Substitutions in a minibinder against serine acetyltransferase

The target is serine acetyltransferase from the Terrabacteria group, possibly a single domain of it: MVRDYDPSVTSNLQVILTYSGLHAVWFYRLSHKLWKRKLHLAAQCISQFARVWTGVEIHPAAKIGKRLLIDHGTGVIIGETAIIGDDVVIYQGVTLGGVDNQPGRRHPRIGNKVFIGAGAAVLGAITVGDGAKVGALALVLKDVPAEHTAVGNPARFIPPKNR

The starting design is an 85-residue minibinder: SEEEFKEALRKFLGDDEAFDEFEAEFKEAIDEGDDEKAKKVFQKYFAGLSLDKKVEFMKAVIKIFGGGDDEVAEIFLEFLERLRQ

Folding the sequences together gives this model.
């Protein structure tokens, strides 16, 4: 699928490198199922094995929708109370983290069809709206409106072209 | 079941004492919510284990919890075997 648009020899290498992201998501689906059954020791053990195997940290309690793509997955961190919608793309080194130790949701909610560029950090109990894009290395500390692009550190928000 | 998982883990570690120590330390880190401590505990007991052992452990986990007929689980089991070769 992705390979169809990249005819170079590196296309096959890119497919191989994305295997870690696919494995990370599969391990998460298993650990999340166990977490919902209250098998927290097993869920966390599987999550830790997945981290060592893939370089991707996904807490078993995170709520992740369908068709998450983690591309080049190394260094991705998805925290305990994170909520991710459908059809999201996340690149390497992305952190969906908390800024404090409050009970309840303290990690981001990511909407549907969101793109998060390499090395971006989205921190706190904020919402990234549907269809938003987060630029590489952006630091997002506030809600991102739907369809907007967040860029920079700290991020500023650029509205969609056809408003 | 949890008992099946613990037995698989005990077999994987190969030592009842190592299993007891791991379980106690890992559970403590989880109960404290200390993700960094949990990572260090996991590394302490699993870092030196061979690829063969890691693959066999993951195959056991998938079979215990994966539902048996899950097409994705079977594809992943086949992939794990190919990694060993």

All structures and outcomes here are computed, and no statement about binding has been tested by experiment.

1. Lys6Arg leaves predicted affinity about the same. Lys6, in the binder's first helix, only grazes Leu41 of the target, and the arginine makes no lasting contact, although binder Phe42 now reaches target Cys45. Exchanging one long, positive side chain for another seems to offer little beside a leucine. The starting design remains the running best.

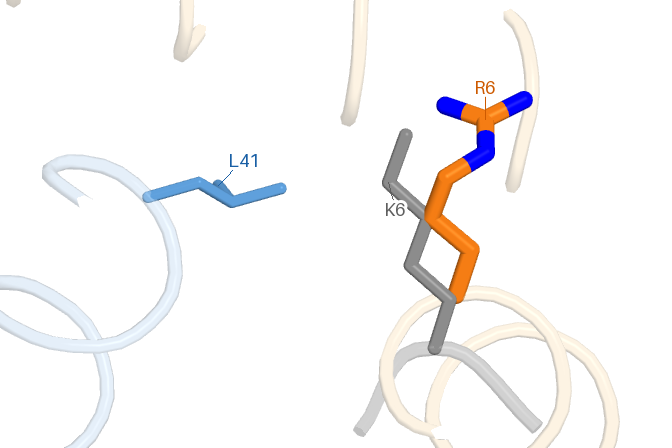
Lys6Arg beside target Leu41, with the old side chain in gray, the new one in orange and the target's residues in blue. In every panel, a dashed line is a polar contact in that particular model; the text follows the consensus of the predictions, so the two can differ.

2. Phe5Tyr is predicted to weaken binding. Binder Phe5 rests against target Ala42 and Cys45, whereas the tyrosine variant cannot be placed on the target with confidence. The only addition is a hydroxyl, which probably finds either no room or no hydrogen-bond partner against these small, largely nonpolar side chains. Phe5 stays.

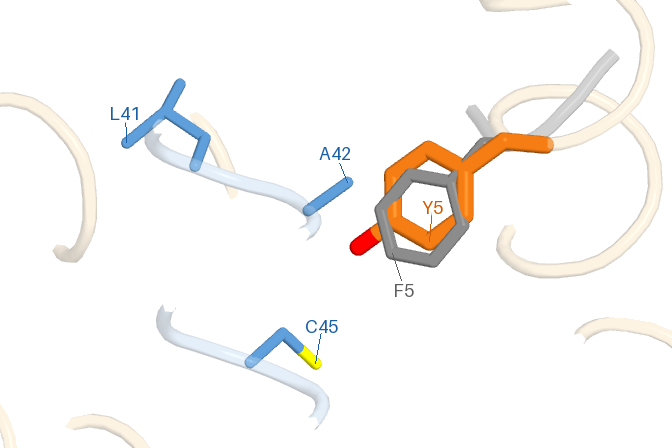
Phe5Tyr with target Leu41, Ala42 and Cys45.

3. Leu51Lys makes no appreciable difference to predicted binding. In the binder's fourth helix, the lysine lies against target Trp53 as the leucine did, presumably using its methylene groups to cover the ring while the charge stays in solvent. Elsewhere, binder Phe26 loses target Gln48 and binder Phe42 loses target Val52. The substitution is not carried forward.

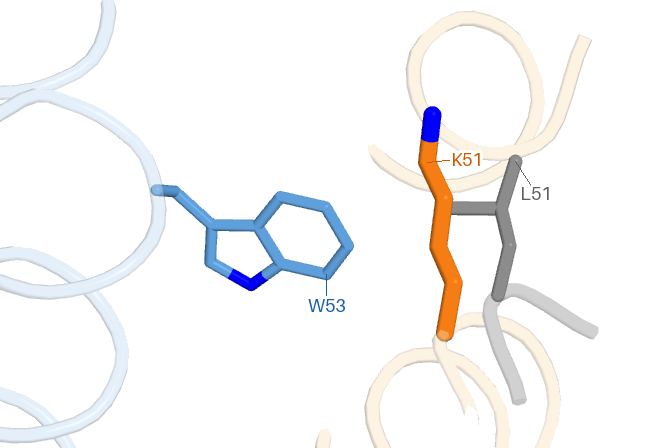
Leu51Lys with target Trp53.

4. With Phe42His/Ile75Lys, predicted affinity rises sharply. Phe42, in the binder's third helix, contacted target Gln48, Phe49 and Val52; the smaller histidine keeps Gln48 and Phe49 and gives up the valine. In the fifth helix, Ile75 had no consistent partner, but the lysine reaches target Trp26. Binder Ile30 also gains target Trp35 and His40, and binder Phe57 gains target Cys45. A polar ring may suit a site shared by a glutamine and a phenylalanine, and lysine can lie favorably along a tryptophan, but the gain cannot be assigned to either substitution alone. This variant becomes the running best.

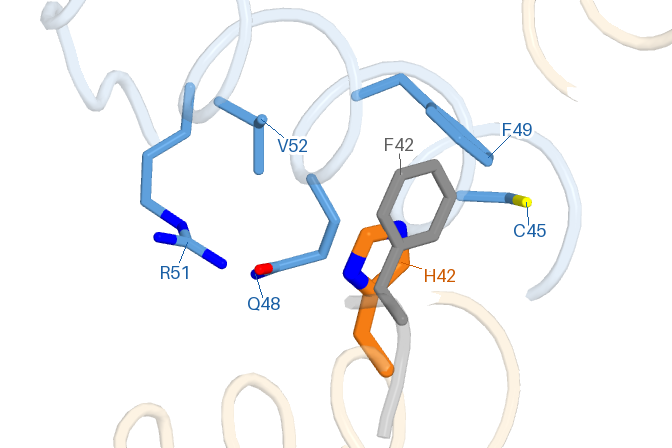
Phe42His with target Cys45, Gln48, Phe49, Arg51 and Val52.

5. Phe46Asp is strongly disfavored by the calculation. Binder Phe46 sits against target Phe49, and with aspartate there the complex has no reliable arrangement. The likely cost is twofold: an aromatic contact disappears, and a short carboxylate that needs water is put next to a nonpolar ring. Phe46 is retained.

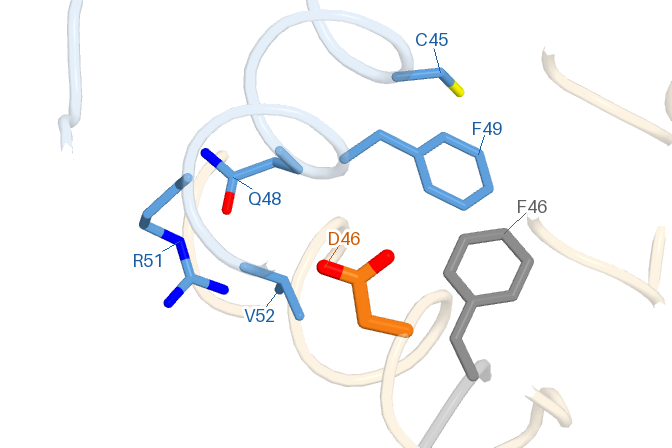
Phe46Asp with target Cys45, Gln48, Phe49, Arg51 and Val52.

6. Phe57Val/Glu71Trp/Leu83Phe is predicted to bind much worse. In the running best, binder Phe57 covers target Cys45 and Phe49, Leu83 touches target Trp53, and Glu71 has no stable contact. The variant's position on the target is too uncertain to assign new contacts. Valine may be too short to replace the ring at 57, or phenylalanine too bulky at 83, and the new tryptophan could also contribute. None of the three is kept.

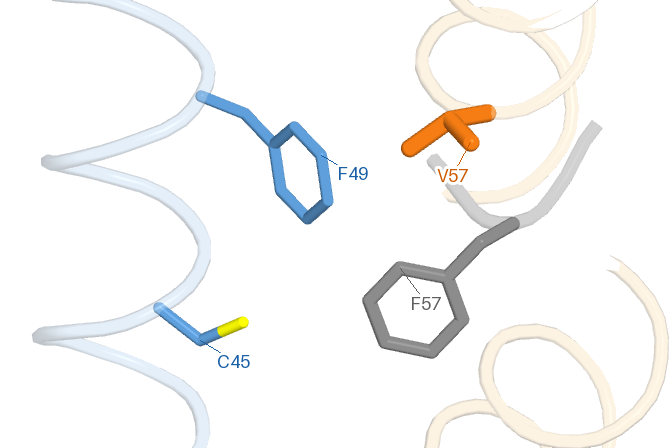
Phe57Val with target Cys45 and Phe49.

7. For Glu23Tyr/Ile30Leu/Ile62Leu, predicted affinity falls. Binder Tyr23 makes a fuller contact with target Leu41 than the glutamate did. However, leucine at binder position 30 keeps only target Leu41 and Gln44, losing the Trp35 and His40 contacts of the isoleucine. At binder position 62, a glancing contact with target Phe27 is traded for one with target Leu30. Binder Phe57 also loses target Cys45, and binder Phe65 loses target Ala42. The losses appear to outweigh the tyrosine's new contact, though the substitutions cannot be judged separately. The running best is unchanged.

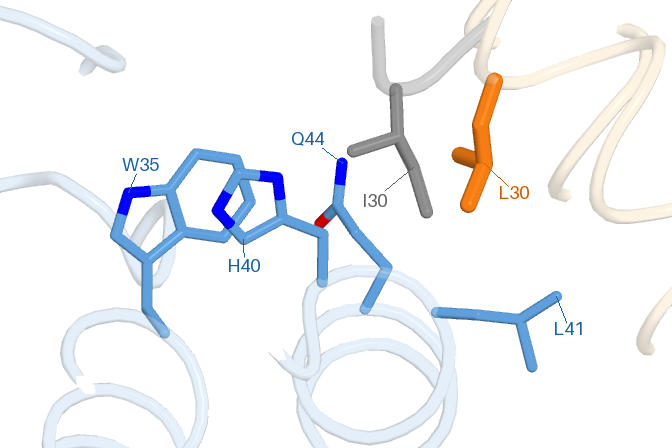
Ile30Leu in the binder, with target Trp35, His40, Leu41 and Gln44.

8. Phe26Lys/Val61Tyr is expected to reduce affinity greatly. Binder Phe26, in the second helix, spreads across target Leu41, Gln44, Cys45 and Gln48, while binder Val61 meets target Ile46. The variant yields no trustworthy model of the complex. Lysine would replace a broad ring with a flexible, charged chain, and tyrosine would demand much more space than valine, so either could be responsible. Both are discarded.

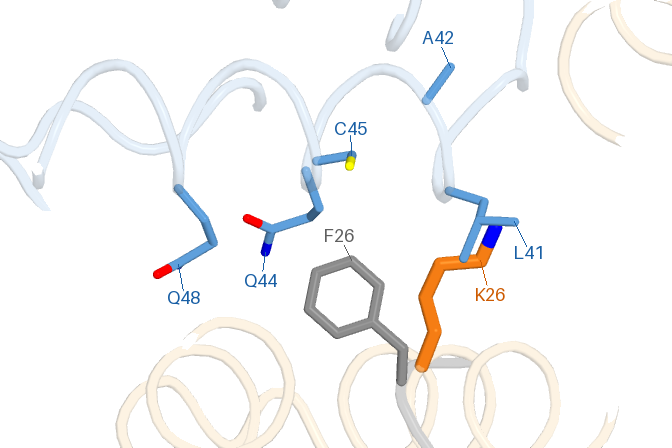
Phe26Lys, with the variant laid onto the earlier design's pose, beside target Leu41, Ala42, Gln44, Cys45 and Gln48.

9. Phe79His/Leu83Phe is predicted to weaken binding substantially. Both positions are in the binder's fifth helix, where Phe79 contacts target His23 and Phe27, and Leu83 contacts target Trp53. After the change, no binding geometry emerges with confidence. Histidine offers less nonpolar surface, and the larger residue at 83 may crowd the tryptophan. Leu83Phe was also part of variant 6, which makes it suspect, but it appears only alongside other substitutions. The pair is dropped.

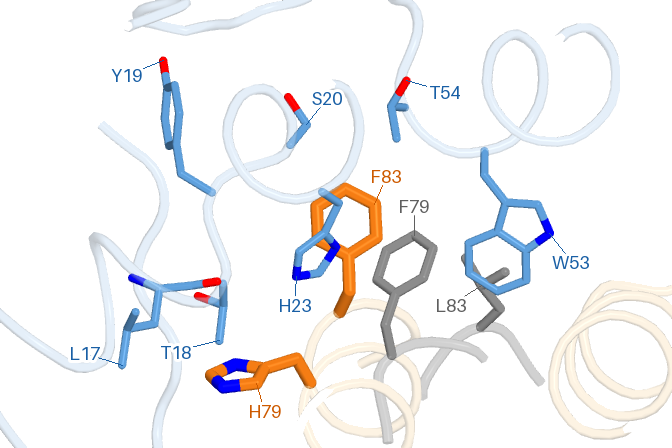
Phe79His and Leu83Phe with target residues including Tyr19, His23, Trp53 and Thr54.

10. Phe26Tyr/Phe65Tyr/Glu78Arg is heavily disfavored by the calculation. Binder Phe26 occupies its site around target Leu41 and Cys45, Phe65 lies on target Leu34 and Ala42, and Glu78 has no regular partner. The variant's placement is uncertain, so its contacts cannot be read. As with Phe5Tyr, adding hydroxyls to rings that face mostly nonpolar surface is a plausible cause, although an effect of the arginine cannot be excluded. Variant 4 is still the running best.

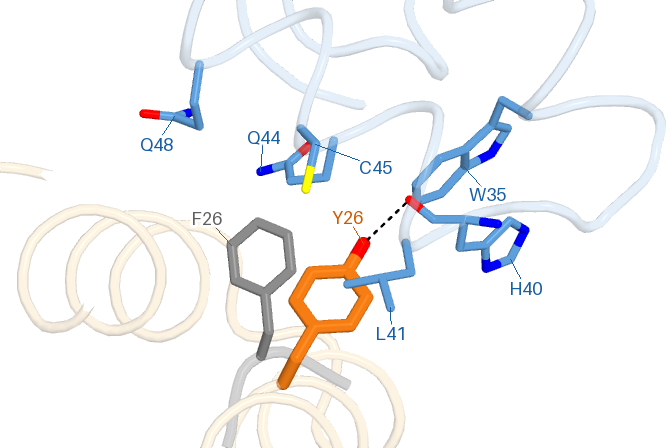
Phe26Tyr with target Trp35, His40, Leu41, Gln44, Cys45 and Gln48.

11. Ala38Met is predicted to strengthen binding. The alanine, in the binder's third helix, scarcely reaches target Gln48, whereas methionine lies against both Gln44 and Gln48. Its long, flexible side chain probably fills a gap along the two glutamines. Binder Lys39 now comes close to the like charge of target Arg51, but the net result is still favorable. Met38 joins the running best.

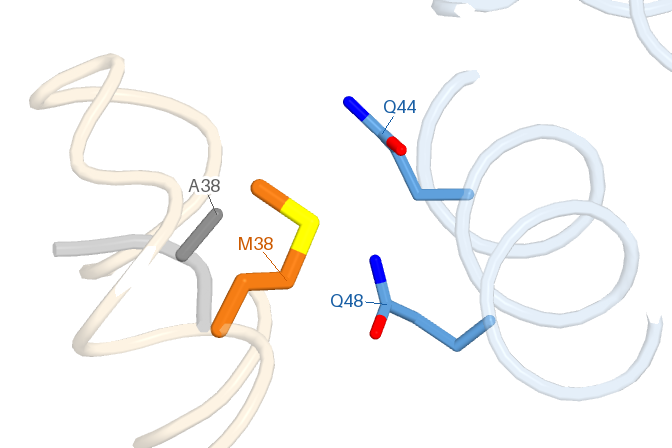
Ala38Met with target Gln44 and Gln48.

12. Phe76Leu is expected to enhance affinity. The leucine keeps the phenylalanine's contacts with target Trp26 and Phe27, and binder Val72, one helical turn away, now also touches Trp26. A smaller side chain may let the fifth helix settle more comfortably against these rings, so an aromatic patch does not necessarily call for an aromatic partner. Leu76 is carried forward.

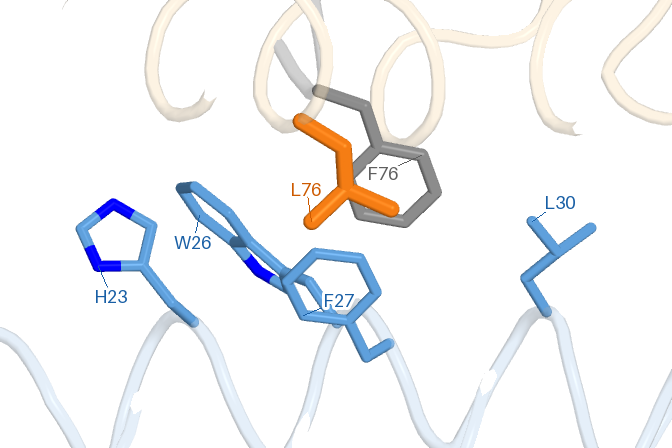
Phe76Leu with target His23, Trp26, Phe27 and Leu30.

13. Lys6Tyr/Gly66Leu/Val72Leu is predicted to bind better. Binder Tyr6 rests on target Leu41, which the lysine only brushed. Leu66 reaches target Leu30, where glycine had no side chain to offer, and Leu72 extends the valine's contact with target Trp26 to include Arg29 and Leu30. Binder Phe12, Met58 and Phe65 also pick up target Phe49, Phe27 and Leu39, respectively. Each substitution adds nonpolar contact, which probably accounts for the gain, though their individual shares are unknown. All three enter the running best.

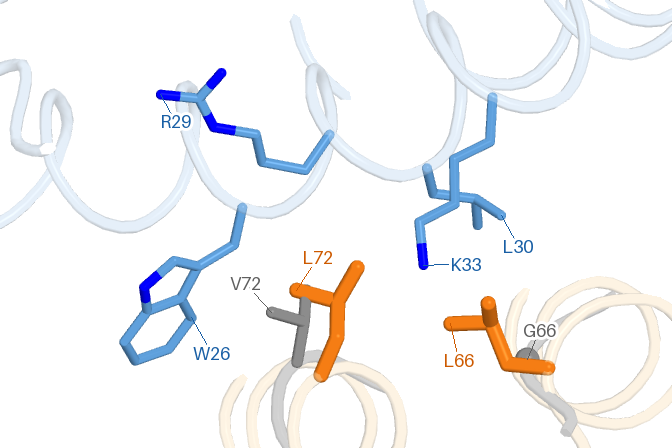
Val72Leu and Gly66Leu with target Trp26, Arg29, Leu30 and Lys33.

14. With Phe57Asp, predicted affinity falls steeply. The binder loses the ring that covered target Cys45 and Phe49, and the calculation no longer settles on a dependable complex. This time position 57 changes alone. Together with variant 6, the result suggests that the site needs a large nonpolar side chain, and burying a charge would add a further penalty. Phe57 stays.

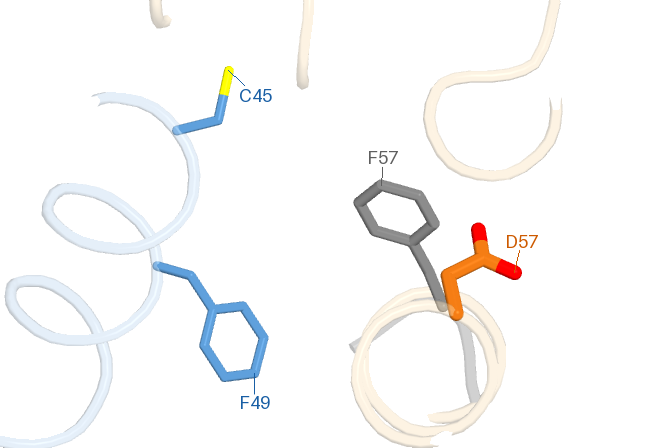
Phe57Asp with target Cys45 and Phe49.

15. Glu17Lys leaves predicted affinity essentially unchanged. Neither residue at this position in the binder's second helix makes a persistent contact with the target, which is probably why reversing the charge matters so little. The running best keeps Glu17.

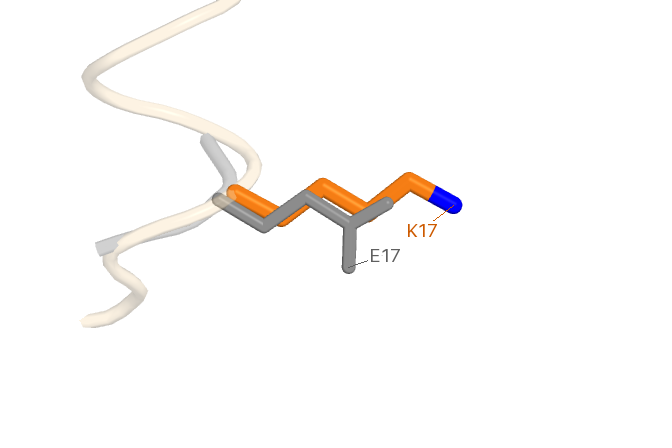
Glu17Lys, with no target residue close enough to be drawn.

16. Leu80Arg is predicted to bind far worse. Binder Leu80 lies against target Trp53, and the arginine variant has no well-defined position on the target. Lysine was tolerated at binder position 51 beside the same tryptophan, so position 80 may be more enclosed, leaving a large charged group with no route to solvent. Leu80 is retained.

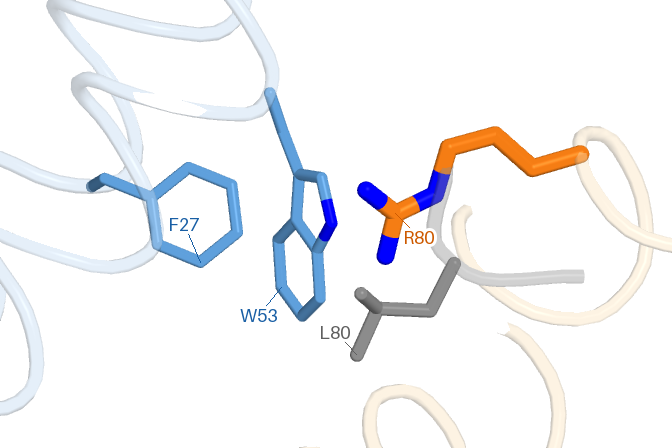
Leu80Arg, with the variant laid onto the earlier design's pose, beside target Phe27 and Trp53.

The overall best is variant 13, which carries Lys6Tyr/Ala38Met/Phe42His/Gly66Leu/Val72Leu/Ile75Lys/Phe76Leu. It has a confidently modelled interface and is predicted to bind far better than the starting design.

Its sequence is: SEEEFYEALRKFLGDDEAFDEFEAEFKEAIDEGDDEKMKKVHQKYFAGLSLDKKVEFMKAVIKIFLGGDDELAEKLLEFLERLRQ

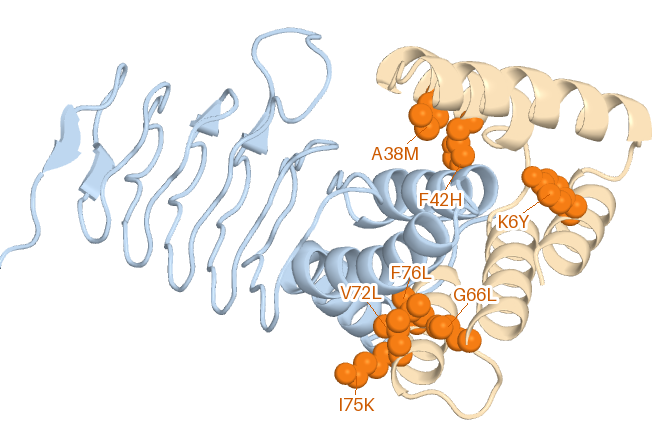
The whole final complex, with the target in pale blue, the binder in pale orange and the side chains that differ from the start as orange spheres.

The predictions favor a binder that covers this target's largely hydrophobic helical surface with closely fitted side chains. Along target Leu41, Ala42, Cys45 and Phe49, they favor phenylalanine at binder positions 5, 46 and 57, each supported by a single substitution. Phe26, Ile30 and Phe65 also look worth keeping, though they were changed only in combinations. Beside target Gln44 and Gln48, the calculation prefers methionine to alanine at binder position 38, and His42 and Tyr6 belong to favored combinations.

Around target Trp26, Phe27 and Leu30, the preference is for leucine at binder position 76 and, on joint evidence, leucines at 66 and 72 and lysine at 75. Target Trp53 is covered by a group that includes binder Met58, Phe79, Leu80 and Leu83. The final model also has a salt bridge from binder Lys39 to target Glu57 and a hydrogen bond from binder Arg82 to target Asn12, neither probed by substitution.

The predictions argue against charged residues at binder positions 46, 57 and 80, against a hydroxyl on Phe5 and, less certainly, against tyrosine at 26 or 65 and phenylalanine at 83. They are indifferent to lysine at 17 or 51, and favor extra nonpolar reach where a side chain falls short of the target, provided the existing packing survives.